Antibody Fv variants against an ankyrin repeat protein from Meloidogyne incognita

Target sequence: MDIFMASSIGNYALVEEYILNNNELVNYKNKKGWTPIMYSAQSGNMDVCKLLLDNGANPELTNDVGKNANDLAVYWGHPPFN

Starting Fv, heavy and light chains: VH: EVQLVESGGGLIQPGGSLRLSCAASGLTLSDYSISWVRQAPGKGLEWVSVINNNGRTKYADSVKGRFTISRDNSKNTLYLQMNSLRAEDTAVYYCARLGFDSSSWGQGTLVTVSS VL: DIQMTQSPSSLSASVGDRVTITCQASQDIYYFLNWYQQKPGKAPKLLIYDADSLQTGVPSRFSGSGSGTDFTFTISSLQPEDIATYYCQQAINTSYTFGQGTRLEIK

The two are predicted to dock like this:
């Protein structure tokens, strides 16, 4: 599974392994403009959100519909993070 | 505009040492993973070494223990120290930012290891 | 390190032909695969990233497909300027290993 799916399901160990292997993945946008932290924020996996933030994730990046990670967290009923 | 300019190549005897440099402009090297990639005459591309933005380094098995990648952030310059050179190290050496959806390459510098 | 095995090693085709090159990774790299074109005396040029995404300014006759370990690069209608060597390259980790290359010639 890729880093986006790993972030979505909250697989902390696999997300950490991806970052160690290629730290540029932290802010990489997939074809929909989503970054890994957008997926972990949407799913409410806050330990993965913190892992990504600690490794340089930018939560202000927006996907192709203009939503950032915090927007996705709030829309799906999770607490906002900063 | 991104420019990567390699230098320091030349003719050296087996067992010798050379230091390659890669001067960058239009790109801050410490923001990215930057690689050395080599190409022996008439052969394919071979990844050699990388220094990540956090300073972590990796090496191909063929050069591990003999080559050292480093970066001087104040000069925005990447280095490759090559020791114990062998004939099979003969190649054009490229400095490259290799990313997911973009790449930047220098024009290369030729290293020839011959007696 | 992840090994990239490219096939064929060389290929000769006529203008207008469909050309297909394959690449196999030694382990799952998902879709993190790039295709490069290199002309003699020049640095490589990125054509396709993420297995199937065309780089800006690259003609639409170039395409890629695949995921996991098996990938395909296609030129739909070969043009004279496509004489080059083509490389696949994994991008899942920063040990950015390349395939051995495919030399493409025009008959």
């Amino acid at each position: 599974m890729d880093i986006f799916m790993a972030s979505s399901i909250g697989n902390y160990a696999l997300v950490e392994e991806y970052i160690l292997n290629n730290n540029e993945l932290v802010n990489y946008k997939n074809k929909k403009g989503w970054t890994p932290i957008m997926y972990s924020a949407q799913s409410g996996n806050m330990d993965v959100c913190k892992l990504l933030l600690d490794n340089g994730a930018n939560p202000e990046l927006t996907n192709d519909v203009g939503k950032n990670a915090n927007d996705l967290a709030v829309y799906w009923g999770h607490p906002p993070f900063n | 505009e991104v420019q990567l300019v390699e230098s320091g190549g030349g003719l050296i005897q087996p067992g010798g040492s050379l230091r390659l440099s890669c001067a960058a402009s239009g790109l801050t090297l410490s923001d990215y993973s930057i690689s050395w990639v080599r190409q022996a005459p008439g052969k394919g591309l071979e990844w050699v070494s990388v220094i990540n933005n956090n300073g972590r380094t990796k090496y191909a098995d063929s050069v591990k223990g003999r080559f050292t990648i480093s970066r001087d952030n104040s000069k925005n310059t990447l280095y490759l120290q090559m020791n114990s050179l062998r004939a099979e190290d003969t190649a054009v050496y490229y400095c490259a930012r290799l990313g997911f959806d973009s790449s930047s390459w220098g024009q290369g510098t030729l290293v020839t290891v011959s007696s | 390190d992840i090994q990239m095995t490219q096939s064929p090693s060389s290929l000769s085709a006529s203008v207008g032909d469909r050309v297909t090159i394959t690449c196999q990774a030694s382990q799952d790299i998902y879709y993190f695969l790039n295709w490069y074109q290199q002309k003699p005396g020049k640095a490589p040029k990125l054509l396709i990233y993420d297995a199937d995404s065309l780089q800006t300014g690259v003609p639409s006759r170039f395409s890629g497909s695949g995921s996991g370990t098996d990938f395909t690069f296609t030129i739909s209608s070969l043009q004279p300027e496509d004489i080059a060597t083509y490389y696949c390259q994994q991008a899942i980790n920063t040990s950015y290993t390349f395939g051995q290359g495919t030399r493409l010639e025009i008959k």

The site spans target helix residues Tyr18, Leu20, Asn21, Asn23, Glu24, Leu25 and Asn55, and loop residues including Met1, Asp2, Asn22, Tyr28 and Lys31. Numbering is sequential along each chain, not by an antibody scheme. All structures and binding effects here come from computation, not from laboratory measurement.

The first variant combines heavy p.Asp101Lys and light p.Thr94Asn, and what it produces is much weaker predicted binding. Heavy Asp101 ordinarily rests against target Tyr28, while light Thr94 hydrogen-bonds to target Asn21 and touches Asn22. The variant has no reliable pose, so the charge reversal cannot be separated from the polar swap.

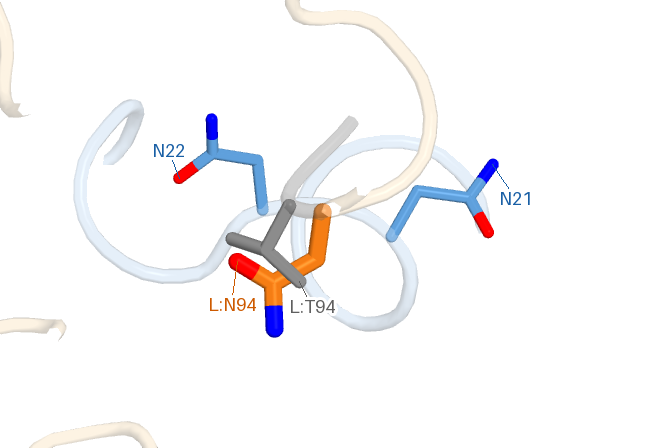
Light p.Thr94Asn overlaid on the earlier pose near target Asn21 and Asn22, with the old side chain gray, the new one orange and target residues blue. The close-ups each come from a single predicted structure, whose polar contacts are dashed; the text counts only contacts that most of the models share.

Next to the running best, still the starting design, heavy p.Asn52Tyr with heavy p.Gly99Arg is predicted to bind far worse. The original residues only graze target Asn23 and Glu24, respectively. Both replacements are bulkier and may not fit, though the model gives no dependable complex to check.

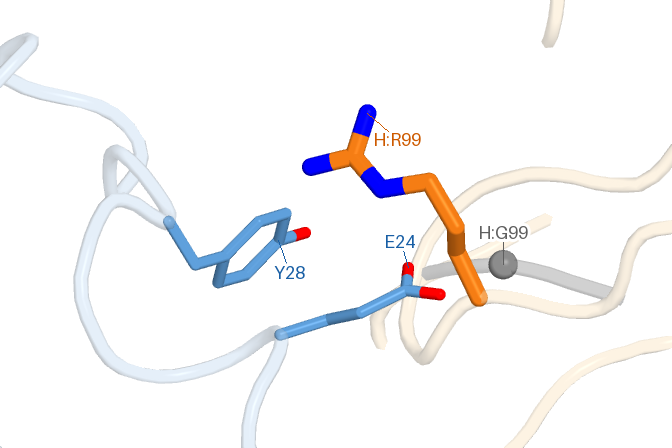
Heavy p.Gly99Arg overlaid on the earlier pose, with target Glu24 and Tyr28.

With heavy p.Gly99Glu, heavy p.Phe100Tyr and light p.Asp52Trp, modelled association seems to deteriorate sharply, and the pose is uncertain. Heavy Phe100 normally lies against target Asn22, Glu24, Leu25 and Tyr28. Tryptophan cannot keep the salt bridge from light Asp52 to target Lys31, and heavy Glu99 could repel target Glu24.

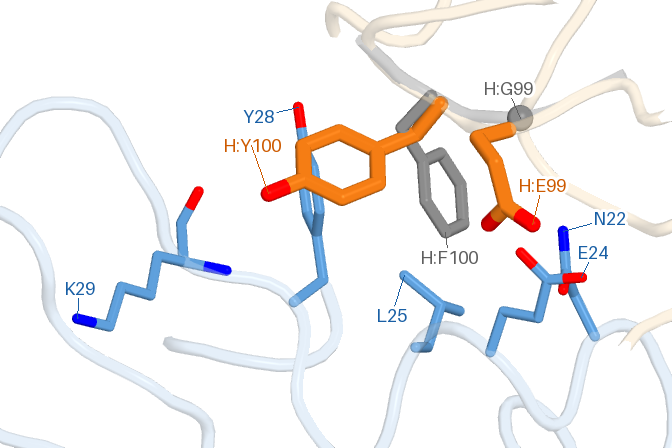
Heavy p.Phe100Tyr and p.Gly99Glu overlaid on the earlier pose, with target Glu24, Leu25 and Tyr28.

Versus the running best, the variant with heavy p.Phe100Asp, light p.Thr94Leu and light p.Tyr96Ile is probably much the weaker binder, by prediction. No pose is trustworthy. Aspartate would put a negative charge beside target Glu24 and Leu25, and isoleucine cannot reproduce the hydrogen bond from light Tyr96 to target Asn22.

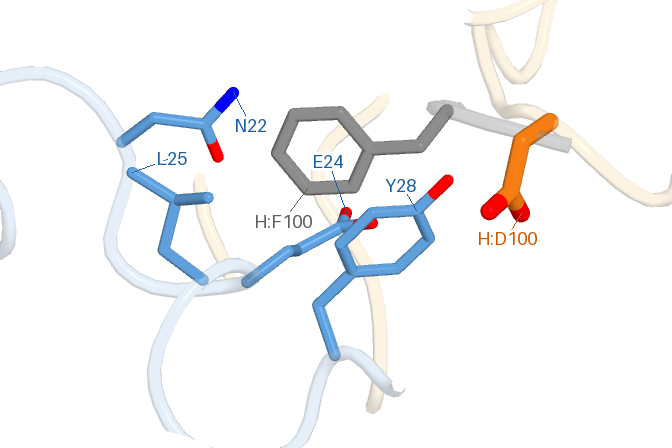
Heavy p.Phe100Asp overlaid on the earlier pose, with target Asn22, Glu24, Leu25 and Tyr28.

What heavy p.Arg56Lys, heavy p.Lys58Tyr and light p.Asp50Ser produce is far weaker computed binding, again without a settled pose. The original heavy residues only brush target Leu20 and Asn21. Light Asp50 both packs against and hydrogen-bonds to target Tyr28, so shortening it is a plausible but unproven cause.

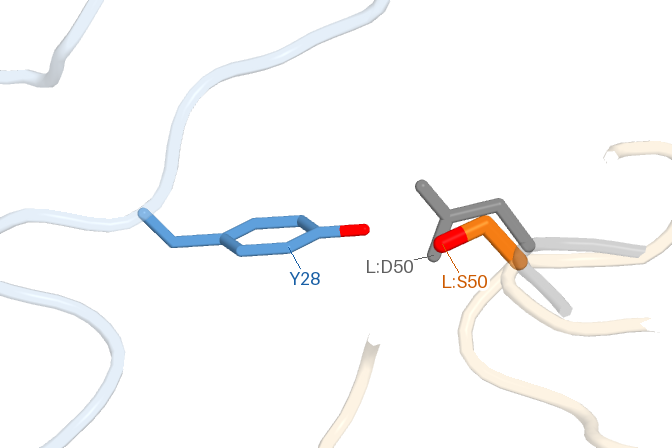
Light p.Asp50Ser overlaid on the earlier pose, with target Tyr28.

Next to the running best, the variant with heavy p.Asn54Tyr and light p.Asn93Gln is predicted to bind better. Where heavy Asn54 hardly reaches target Asn23, the longer tyrosine hydrogen-bonds to the backbone of target Asn55. Light Gln93 keeps the contact with target Asn21. Heavy Asn52 settles against target Asn23, while heavy Asp101 leaves Tyr28. The added reach may explain the gain, although neither substitution is tested alone. Both carry forward.

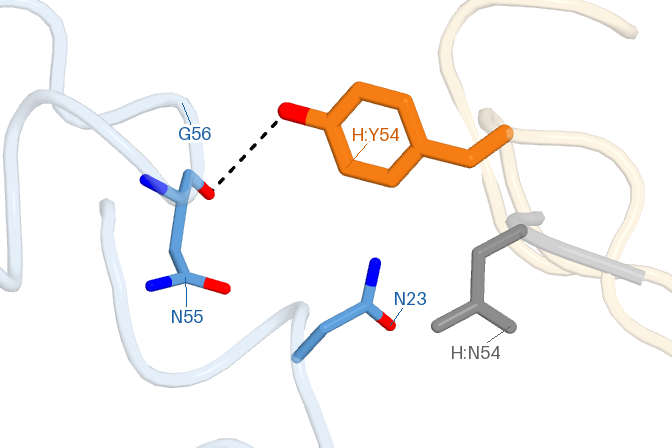
Heavy p.Asn54Tyr with target Asn23, Asn55 and Gly56.

With light p.Phe32His alone, predicted association seems to deteriorate severely, leaving no credible pose. Light Phe32 covers target Leu25 and Tyr28, and a smaller, more polar ring presumably suits this hydrophobic patch poorly.

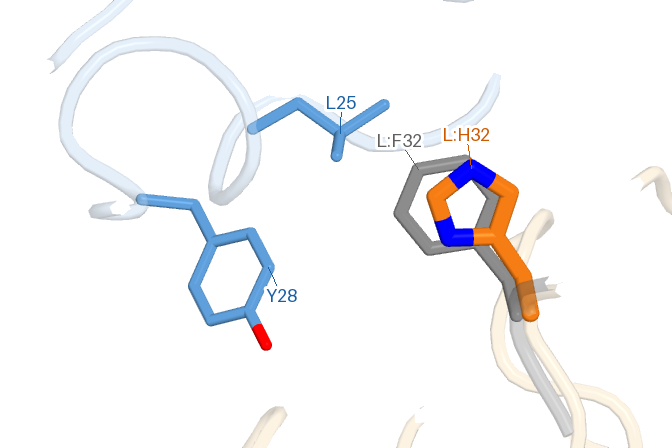
Light p.Phe32His overlaid on the earlier pose, with target Leu25 and Tyr28.

Versus the running best, heavy p.Asn52Tyr with light p.Tyr31His probably gives a far weaker binder in the model, which cannot place it reliably. Heavy Asn52 sits against target Asn23, and light Tyr31 hydrogen-bonds to target Asp2. Both variants containing heavy Tyr52 fare badly, suggesting crowding, but each has a second substitution.

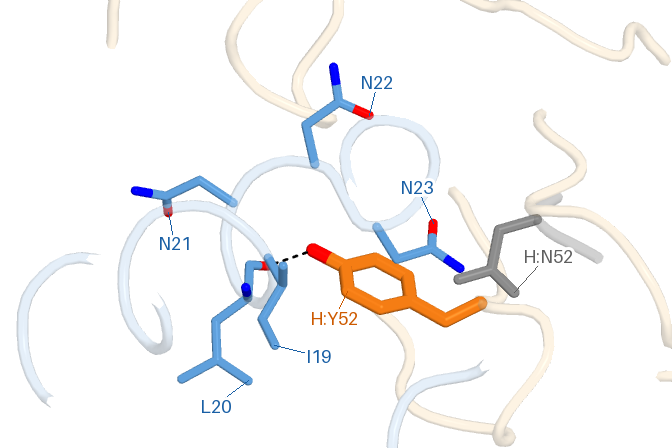
Heavy p.Asn52Tyr with target Asn21, Asn22 and Asn23.

What heavy p.Ser33Arg and light p.Gln93Tyr produce is much weaker expected binding and an unresolved pose. Heavy Ser33 bonds through its backbone to target Glu24, and light Gln93 leans on target Asn21. Arginine could complement the glutamate's charge, but either larger side chain might obstruct this close approach.

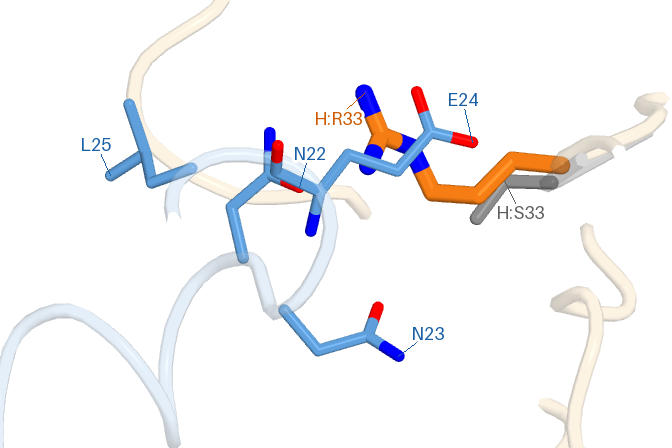
Heavy p.Ser33Arg overlaid on the earlier pose, with target Asn23 and Glu24.

Next to the running best, the heavy p.Phe100Leu variant is predicted to bind far better. Leucine touches the same target residues as the phenylalanine it replaces, Glu24, Leu25 and Tyr28, and heavy Asp101 regains its contact with Tyr28. A smaller, flexible side chain that stays hydrophobic may let the loop seat more closely. The substitution carries forward.

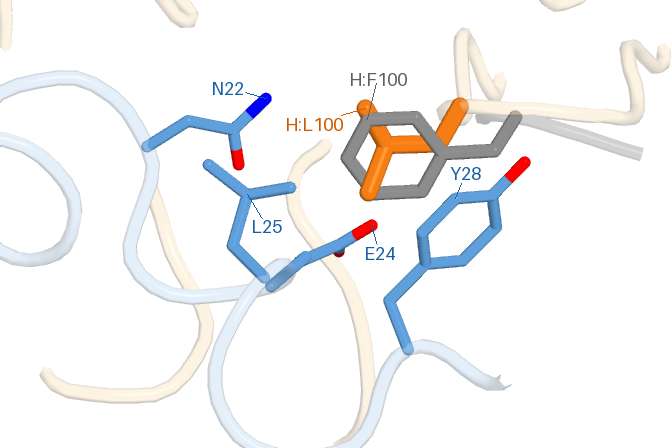
Heavy p.Phe100Leu with target Glu24, Leu25 and Tyr28.

With heavy p.Asp101Tyr, light p.Tyr49Pro and light p.Ala91Asp, computed association seems to deteriorate greatly, and no firm pose emerges. Heavy Asp101 and, marginally, light framework residue Tyr49 border target Tyr28, while the backbone of light Ala91 bonds to target Asn22. Added bulk, a framework proline or a new charge could each be responsible.

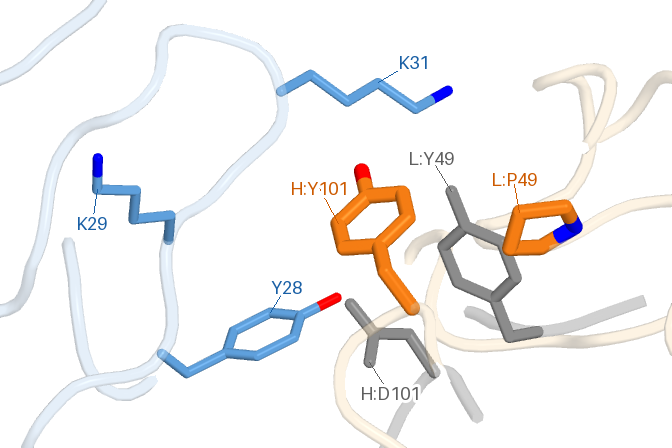
Heavy p.Asp101Tyr and light p.Tyr49Pro with target Tyr28 and Lys31.

Versus the running best, light p.Tyr30Phe with light p.Ala91Ser is probably about as good a binder, as modelled. Light Phe30 extends its packing from target Asp2 to Met1 and Tyr18, and light Ser91 keeps the backbone bond to target Asn22. However, light Tyr31 lets go of target Asp2 and light Ile92 of Tyr18, so gains and losses may cancel. The running best is unchanged.

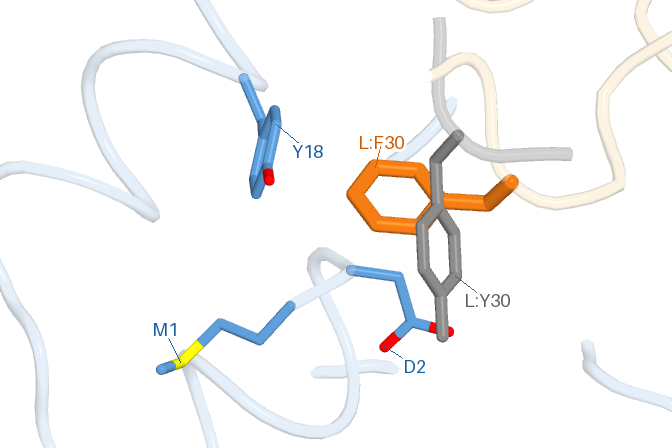
Light p.Tyr30Phe with target Met1, Asp2 and Tyr18.

What light p.Tyr96Arg produces on its own is far weaker predicted binding. Arginine trades the hydrogen bond to target Asn22 for a salt bridge with Glu24. Heavy Ser33 loses its bond to that glutamate, and light Gln93 loses target Asn21. Glu24 already pairs with heavy Arg97, so a second arginine may disturb more than it adds.

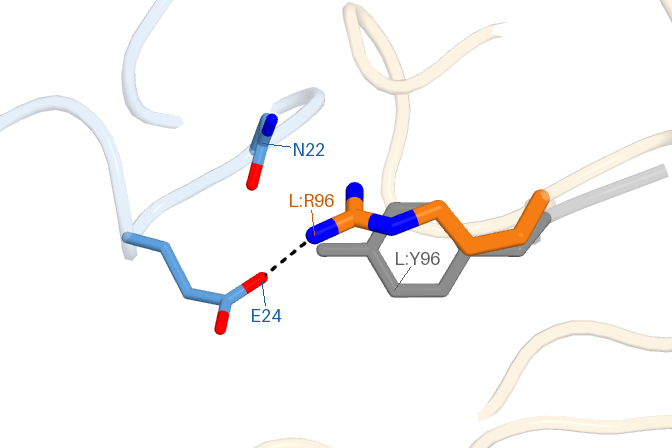
Light p.Tyr96Arg with target Asn22 and Glu24.

Next to the running best, a variant combining heavy p.Tyr32Val, heavy p.Ser33Asp and light p.Tyr96Arg is expected to bind far worse. Here light Arg96 reaches both target Asn22 and Glu24, and heavy Leu100 and light Leu92's predecessor, Ile92, gain backbone bonds. Yet neither heavy Val32 nor heavy Asp33 holds Glu24, heavy Asp101 comes close to its like charge, and heavy Lys58 and light Gln93 release target Asn21. Keeping a bond to Asn22 is apparently not enough.

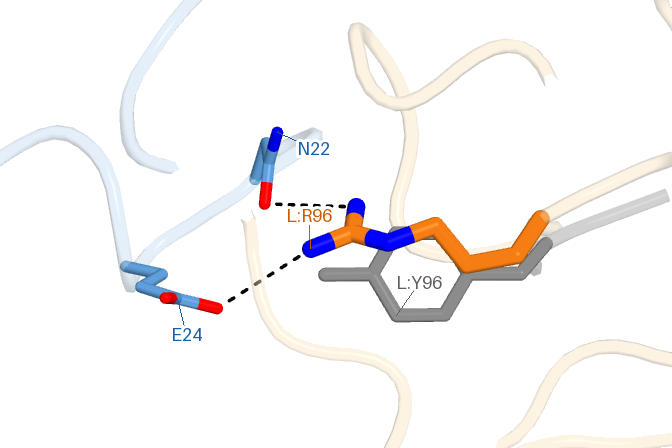
Light p.Tyr96Arg in this combination, with target Asn22 and Glu24.

With heavy p.Asp101Lys, light p.Ala91Ser and light p.Tyr96Arg, modelled association seems to deteriorate markedly. The original residues contact target Tyr28 and Asn22, but no convincing pose shows what replaces those contacts. Light Arg96 is unfavorable even alone and could account for the result.

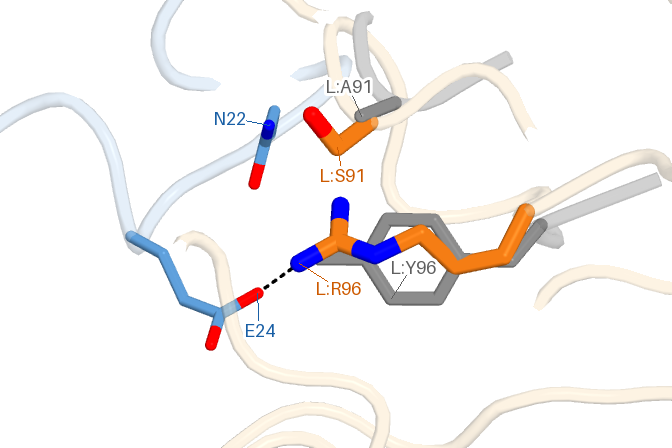
Light p.Tyr96Arg and p.Ala91Ser with target Asn22 and Glu24.

Versus the running best, the variant with light p.Tyr30Phe, p.Ile92Leu and p.Thr94Asn is probably the stronger binder, by prediction. Light Phe30 again spreads over target Met1, Asp2 and Tyr18, and light Tyr31 again loses Asp2, but this time light Leu92 stays on Tyr18. Light Asn94 keeps the backbone-to-backbone bond with target Asn21 and the contact with Asn22. Fuller coverage of Tyr18 may help, though no substitution is isolated. All three carry forward. That light Asn94 is tolerated here points toward heavy Lys101 as the first variant's problem.

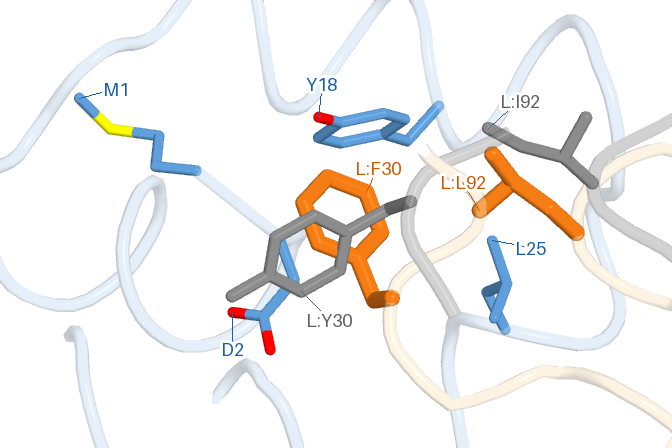
Light p.Tyr30Phe and p.Ile92Leu with target Met1, Asp2 and Tyr18.

What light p.Asp50Asn and p.Asn94Ile produce is weaker predicted binding. Light Ile94 preserves the contacts with target Asn21 and Asn22. Light Asn50 still hydrogen-bonds to target Tyr28, as heavy Asp101 now does too, but loses its packing there and its backbone bond to target Lys31. Heavy Lys58 also releases target Asn21. Removing a negative charge near Lys31 may contribute.

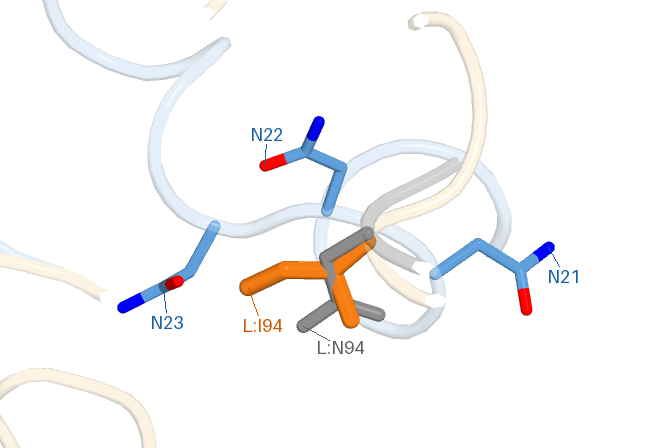
Light p.Asn94Ile with target Asn21, Asn22 and Asn23.

The best design overall carries heavy p.Asn54Tyr and p.Phe100Leu with light p.Tyr30Phe, p.Ile92Leu, p.Asn93Gln and p.Thr94Asn. It is predicted to bind far better than the start, with a confidently modelled interface.

Final sequences: VH: EVQLVESGGGLIQPGGSLRLSCAASGLTLSDYSISWVRQAPGKGLEWVSVINNYGRTKYADSVKGRFTISRDNSKNTLYLQMNSLRAEDTAVYYCARLGLDSSSWGQGTLVTVSS VL: DIQMTQSPSSLSASVGDRVTITCQASQDIFYFLNWYQQKPGKAPKLLIYDADSLQTGVPSRFSGSGSGTDFTFTISSLQPEDIATYYCQQALQNSYTFGQGTRLEIK

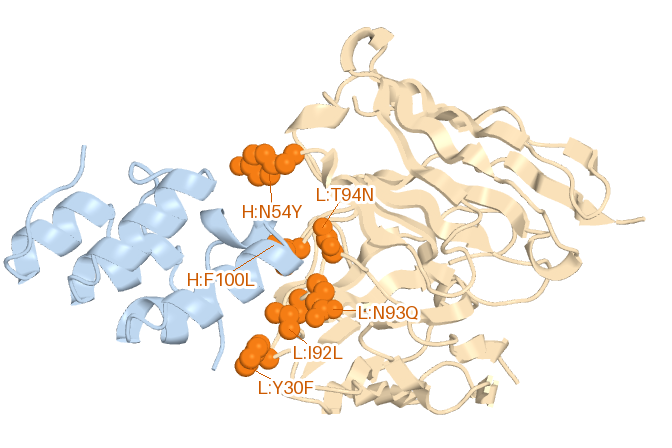
The final complex, target pale blue and binder pale orange, with side chains that differ from the start as orange spheres.

The predictions favor hydrophobic cover for target Leu25 and Tyr28, from leucine at heavy 100 and phenylalanine at light 32, and probably for target Tyr18, from light Phe30 and Leu92. The target's charges are met by heavy Arg97 at Glu24 and light Asp52 at Lys31, with light Asp50 and heavy Asp101 flanking Tyr28. Target Asn21 and Asn22 take hydrogen bonds from light Tyr96, heavy Lys58 and the backbone at light 91 and 94, while heavy Asn53 bonds to target Asn23 and heavy Tyr54 reaches Asn55.

The predictions most clearly disfavor histidine at light 32 and arginine at light 96. On the less certain evidence of combined substitutions, they also argue against bulk at heavy 33, 52 and 99, polar groups at heavy 100, and replacing the aspartates beside target Tyr28.